A largely nonpolar stretch of helices poses a problem of fit: a binder must cover its leucines, isoleucines and phenylalanine while accommodating the polar groups among them. Here that surface belongs to GrpE from Cellvibrio polysaccharolyticus. All structures and binding effects below are computed, not measured.

Target sequence: MEANVANEEFQEASAQEAAENAATANNSSDVEISIEALQAQLAALAGELVSAKEQALRSQAEAQNARRRAEQDVEKAHKYSLEKIINDLLPIVDNLERALGSIDTDNEALTATAEGIQLTLKSFTDALARHQVLVVNPQGEAFDPQFHEAVSAVPSPDVAPNTVINVFQKGYTLHGRLVRPAMVVVAKGA

Starting minibinder, 86 residues: SEARALYELLREMMERFRELFEDIYETLASMYRRARRRGDDELAEVAFDNMEIAEEDLDALSPLREEVEEFLEEAEEEEEEEEEES

The two are predicted to dock like this:
């Protein structure tokens, strides 16, 4: 009987006999078996420790990867929200540009208003450019269907075909990605 | 972060837009009152119509400002929580 059955029941009733009389139970054969059992237990615990350490390292690596992915997902969501906010702000900018273009500069009562609009639009455009939000204003350039949308084509004999002759509404990009195309009038060969 | 910096810029610029549209509205209101006193109905109508456009633009700014403010408030709360945990 290697380990007295009392190993698991040591704390039970018959343990009183076995435990209290342990000194008389040990002959050479019993001692060697006891040592061998302890050595086997130490080896098993060492294996369990190695396995537990490996699992802990794997779990830590998995947690780090999950955190990195979550941070990337949050950043992407913020960029999508920014693009939406910018796109919704653009009609307001369009209204300012239209107002500026319609102001009679000979009217002194409107001069300060026109200057305020102009300065604010310039400040806005400059600030956006520093954050990679760029204006697409292709007056006089060749039509580019990637960034421009032609609302009409007008015969214009003095200008090469497919040249943008008027920008009805400016376009914008964010980090090179199109937020809104420029709405343009293109030249049609006469 | 790069996104946070752009949100902060948009907050600043939308406040400038709000101030600008309020100034535009007051300028147009002054023009409207003068046109009405002179009996210039055409000018009065143009001023009034553009006052309505300015109001619509101010109204369109409100939800955009709220969205930007919510993001920035959440970012500030996250910083406070990190400071308390450390």
């Amino acid at each position: 009987m290697e380990a007295n059955v009392a190993n698991e029941e040591f704390q039970e009733a018959s343990a009183q006999e076995a435990a209290e009389n342990a000194a008389t139970a040990n002959n050479s054969s019993d001692v060697e078996i006891s040592i061998e059992a302890l050595q086997a237990q130490l080896a098993a615990l060492a294996g369990e420790l190695v396995s537990a350490k490996e699992q802990a390292l794997r779990s830590q690596a998995e947690a780090q990867n999950a955190r990195r992915r979550a941070e990337q997902d949050v950043e992407k969501a913020h960029k999508y929200s920014l693009e939406k906010i910018i796109n919704d702000l653009l009609p307001i900018v369009d209204n300012l540009e239209r107002a500026l273009g319609s102001i009679d500069t000979d009217n002194e009562a409107l001069t300060a208003t026109a200057e305020g609009i102009q300065l604010t639009l310039k400040s806005f455009t400059d600030a956006l450019a520093r954050h990679q939000v760029l204006v697409v204003n292709p007056q006089g350039e060749a039509f580019d269907p990637q960034f421009h949308e032609a609302v009409s084509a007008v015969p214009s004999p003095d200008v090469a075909p497919n040249t943008v002759i008027n920008v009805f509404q400016k376009g914008y990009t964010l980090h090179g990605r199109l937020v809104r195309p420029a709405m343009v009038v293109v030249a049609k060969g006469a | 972060s790069e996104a946070r910096a752009l949100y902060e810029l948009l907050r600043e610029m939308m406040e400038r837009f709000r101030e600008l549209f309020e100034d535009i509205y007051e300028t147009l209101a002054s023009m409207y009152r003068r046109a009405r006193r002179r009996g210039d109905d055409e000018l009065a109508e143009v001023a009034f119509d553009n006052m309505e456009i300015a109001e619509e633009d101010l109204d369109a700014l409100s939800p955009l400002r709220e969205e930007v403010e919510e993001f920035l408030e959440e970012a500030e709360e996250e910083e406070e929580e990190e400071e308390e945990e450390s």

Each trial is compared with the working design, the best so far.

Problem 1. How would you describe the impact of I53->L + L61->V on binding?

Solution. Strongly negative, by prediction. On binder helix 2, L61 rests against target I92, which the shorter valine hardly reaches, and position 53 loses its faint contact with target N95. Poorer coverage may be the cause, though neither replacement is tested alone.

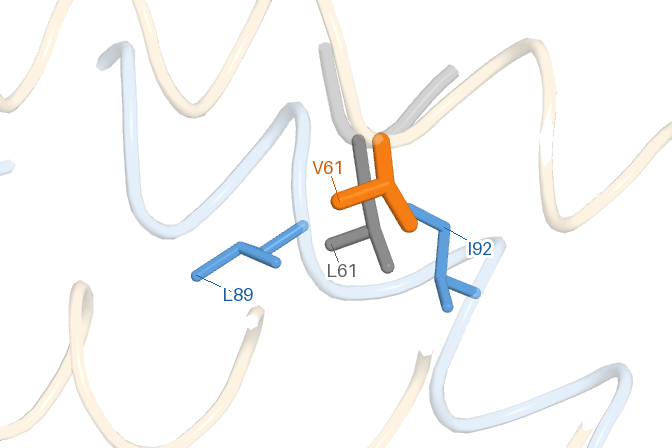
Binder L61->V beside target L89 and I92, with the old side chain gray, the new one orange and target residues blue. These views use one predicted model apiece and draw its polar contacts as dashes; only those that persist from model to model count as bonds in the text.

Problem 2. Is S1->V + V68->T worth synthesizing for tighter binding?

Solution. No, it is predicted to bind worse. Binder position 1 makes no lasting contact either way. Binder V68 lies against target I85, which threonine only grazes, suggesting that a hydroxyl is a poor substitute for a methyl here.

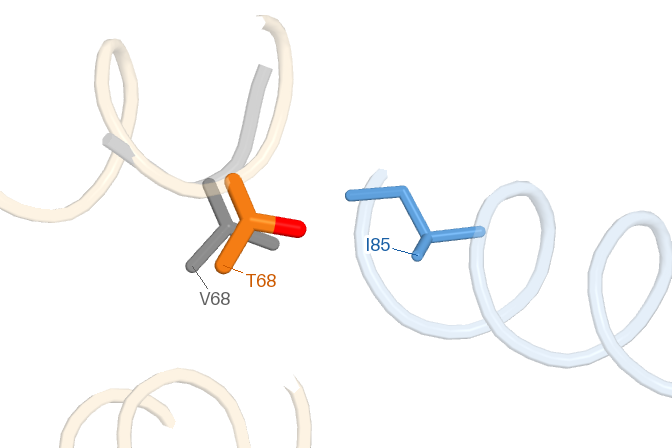
Binder V68->T beside target I85.

Problem 3. Should L10->A + D57->N go into affinity maturation?

Solution. No; it is expected to undermine binding badly. On binder helix 1, alanine gives up L10's contact with target I86. Binder N57 still hydrogen-bonds to target N95 but no longer leans on target I92. Lost nonpolar contact on both helices is a plausible cause.

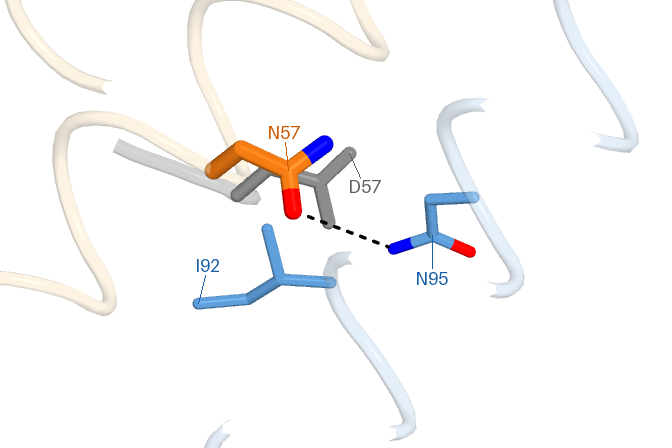
Binder D57->N beside target I92 and N95.

Problem 4. Does A3->G + L20->F make the binder stick better?

Solution. No, predicted binding is far worse, and no reliable complex emerges. Binder L20 fits against target L96, G116, I117 and T120, where a phenyl ring may be too bulky. Binder A3 only skims the target, but glycine could loosen its helix.

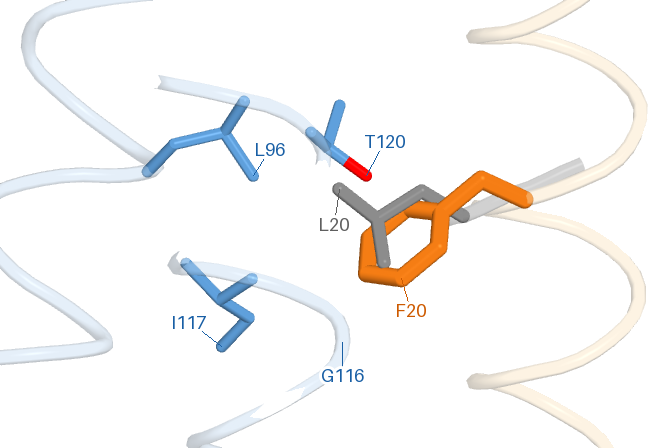
Binder L20->F beside target L96, G116, I117 and T120.

Problem 5. What impact does A3->R + L10->P have on binding?

Solution. A strongly negative one is predicted, and the binder cannot be placed with confidence. Proline lacks the backbone NH that a helix needs, so it may distort the binder where L10 meets target I86. The arginine's share is unknown.

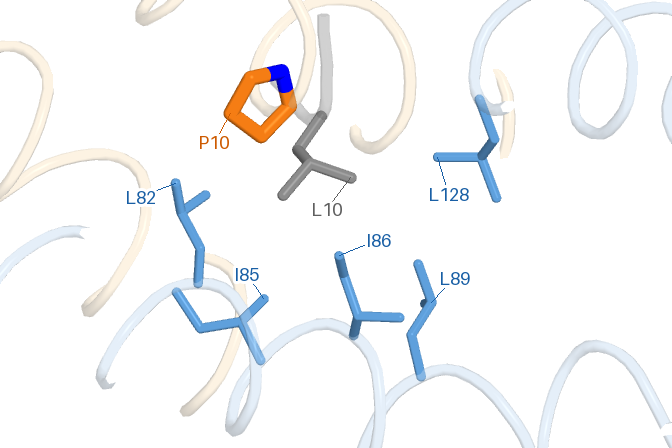
Binder L10->P, laid onto the earlier design's pose, beside target L82, I85, I86, L89 and L128.

Problem 6. Is L20->A + I24->L worth making if the goal is tighter binding?

Solution. Yes, predicted binding improves, and this becomes the working design. Of L20's partners, binder A20 retains only target L96, while position 24 moves from target I117 to A99 and T113. Binder Y7 also gains a hydrogen bond to the backbone of target H78. The replacements lie a helical turn apart, so shrinking one side chain may let the other settle.

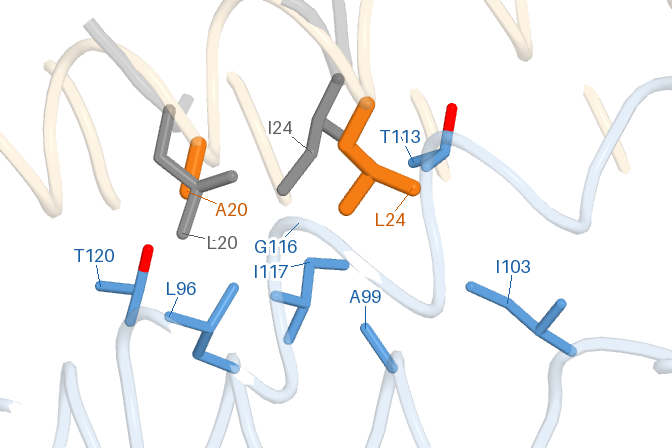
Binder L20->A + I24->L among target L96, A99, T113, I117 and T120.

Problem 7. Does A3->L + R16->Y belong in an affinity-maturation round?

Solution. No; modelled binding weakens. Binder L3 reaches target H78, K79 and L82, while Y16, like the arginine, only brushes target T120. Binder M14 loses target L89, but these mixed changes do not clearly explain the decline.

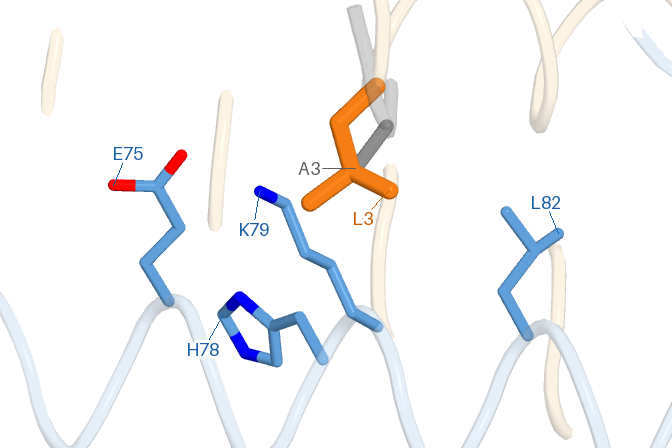
Binder A3->L beside target E75, H78, K79 and L82.

Problem 8. Does F17->M + D57->F improve the binder's grip?

Solution. No, computed binding falls sharply, leaving no trustworthy pose. Binder F17 spans target L89, V93, L96, T120 and F124, and binder D57 hydrogen-bonds to target N95. Methionine removes the ring, and phenylalanine cannot make that bond; either could matter.

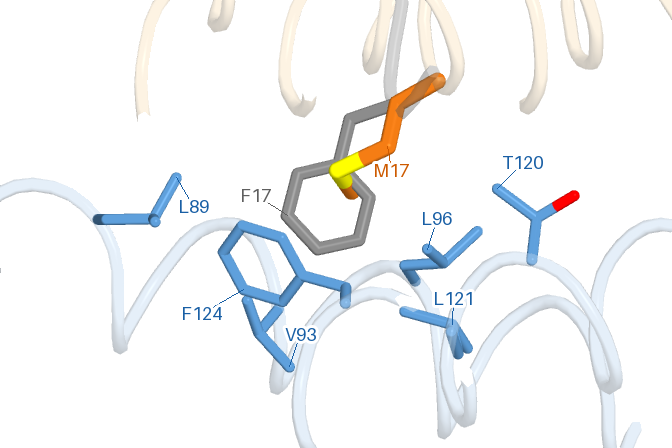
Binder F17->M among target L89, V93, L96, T120, L121 and F124.

Problem 9. How does F17->I + L61->M affect binding?

Solution. Negligibly, by prediction, so the working design stays. Binder I17 keeps only target F124, whereas M61 holds target I92 and adds L89. The longer methionine may make up for some of the ring's lost coverage.

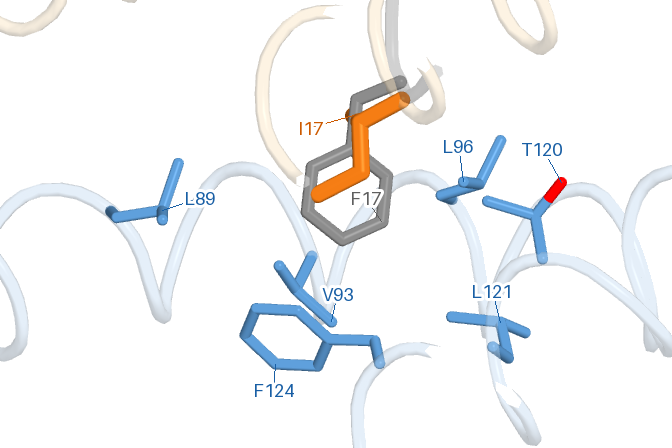
Binder F17->I among target L89, V93, L96, T120, L121 and F124.

Problem 10. Would E2->Q + F17->Y be worth synthesizing for higher affinity?

Solution. No, it is expected to bind far worse. Binder position 2 loses its hydrogen bond to target H175, and the pose changes, with Y17 against target L89, F124 and L128. The added hydroxyl may be unwelcome in the ring's former, mostly nonpolar surroundings.

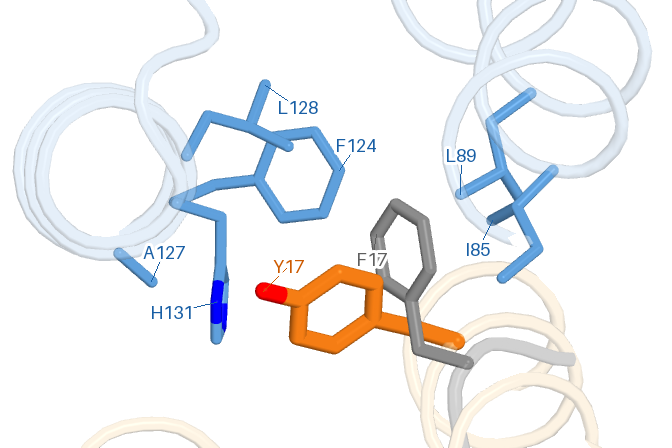
Binder F17->Y, with the old binder laid onto the new pose, beside target I85, L89, F124, A127, L128 and H131.

Problem 11. Should Y7->M + L9->I enter affinity maturation?

Solution. Yes; it boosts predicted binding and is carried into the working design. Binder M7 gives up tyrosine's hydrogen bonds to the target backbone, keeps target L82 and I85, and adds S81. Binder I9 retains only target H131. Binder E67 gains a salt bridge to target K84, though it also nears the like-charged D88. Flexible methionine may seat the helix better, but the credit belongs to the pair.

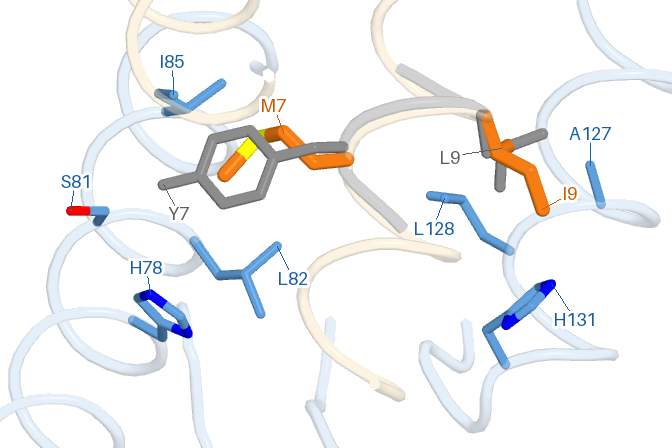
Binder Y7->M + L9->I beside target H78, S81, L82, I85, A127, L128 and H131.

Problem 12. Does A3->L + M13->N help the binder stick?

Solution. No, predicted binding is much worse, with no dependable bound arrangement. Binder A3 sits against target H78 and L82, and binder M13 against target S123 and F124. Leucine may crowd the first spot, while short, polar asparagine probably covers the second poorly.

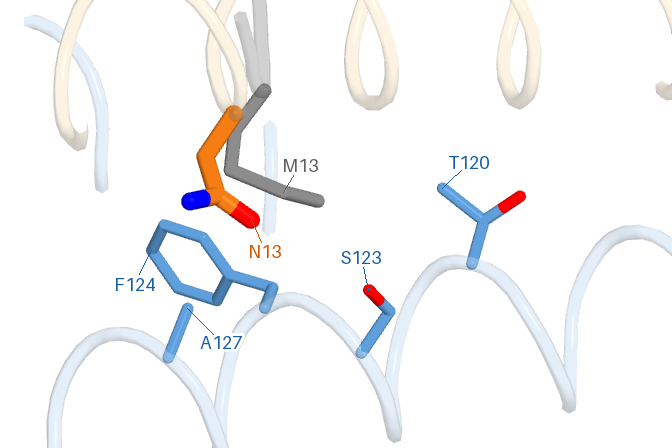
Binder M13->N, laid onto the earlier design's pose, beside target T120, S123, F124 and A127.

Problem 13. How would you describe the effect of N50->Y + L61->I?

Solution. Negative, according to the prediction. Binder position 50, previously free of the target, now meets target A99 and hydrogen-bonds to S102, while binder I61 still touches target I92. The contacts leave the loss unexplained.

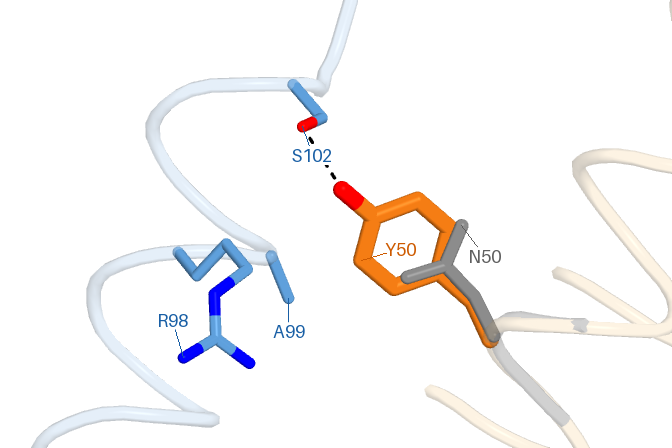
Binder N50->Y beside target R98, A99 and S102.

Problem 14. Is E56->D + P63->K worth making for tighter binding?

Solution. Probably not; computed binding looks unchanged, and the working design stays. Neither binder position engages the target steadily, before or after.

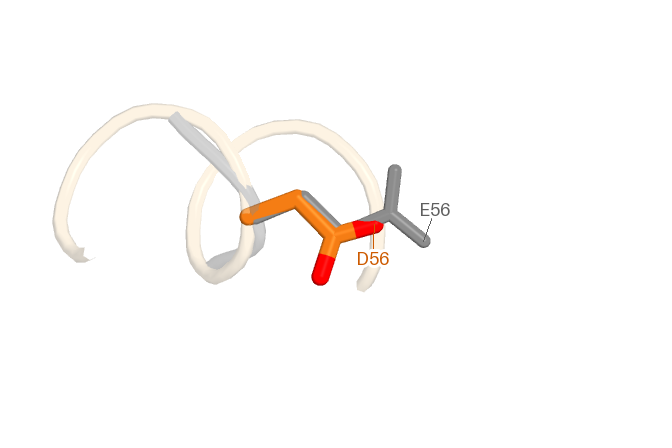
Binder E56->D, with no target residue close enough to draw.

Problem 15. Should affinity maturation include M13->N + A75->L?

Solution. No; it is predicted to weaken binding. Binder N13 keeps target F124 but loses S123, and binder L75 scarcely reaches target H78. As in trial 12, asparagine is a suspect, though it is never isolated.

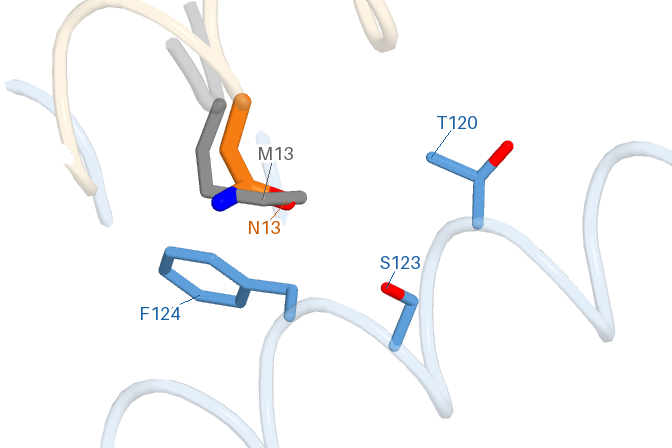
Binder M13->N beside target T120, S123 and F124.

The best design overall comes from trial 11. It carries Y7->M + L9->I + L20->A + I24->L and is predicted to bind better than the start.

Final sequence: SEARALMEILREMMERFREAFEDLYETLASMYRRARRRGDDELAEVAFDNMEIAEEDLDALSPLREEVEEFLEEAEEEEEEEEEES

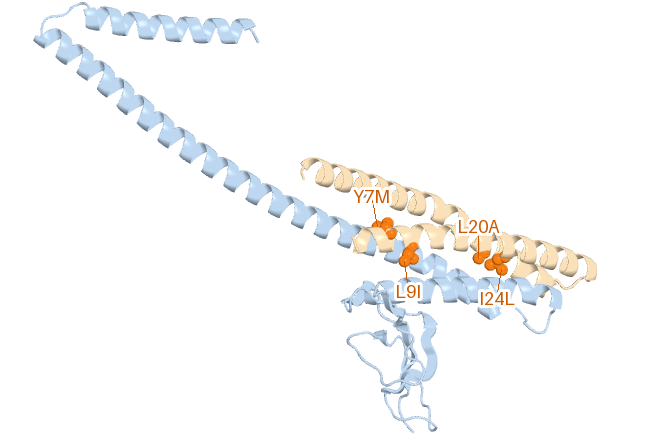
The final complex, with the target pale blue, the binder pale orange and side chains that differ from the start as orange spheres.

The predictions favor a closely fitted nonpolar face. On binder helix 1, that means M7 against target L82 and I85, M13 against target F124, and F17 and F21 over the patch around target L96, with small A20 paired with L24. On helix 2, binder L61, L64 and V68 cover target I92, L89 and I85, respectively. Polar links complete the interface: binder D57 to target N95, binder T27 to target T113, and binder E67 to target K84.

The predictions disfavor variants with glycine or proline in helix 1, polar groups at binder positions 13, 17 or 68, alanine at 10, a ring at 20, beta-branching at 61, larger residues at 3, or loss of the aspartate at 57. Every trial pairs its replacements, so these single-position lessons remain inferences, and added contacts alone do not ensure better predicted binding.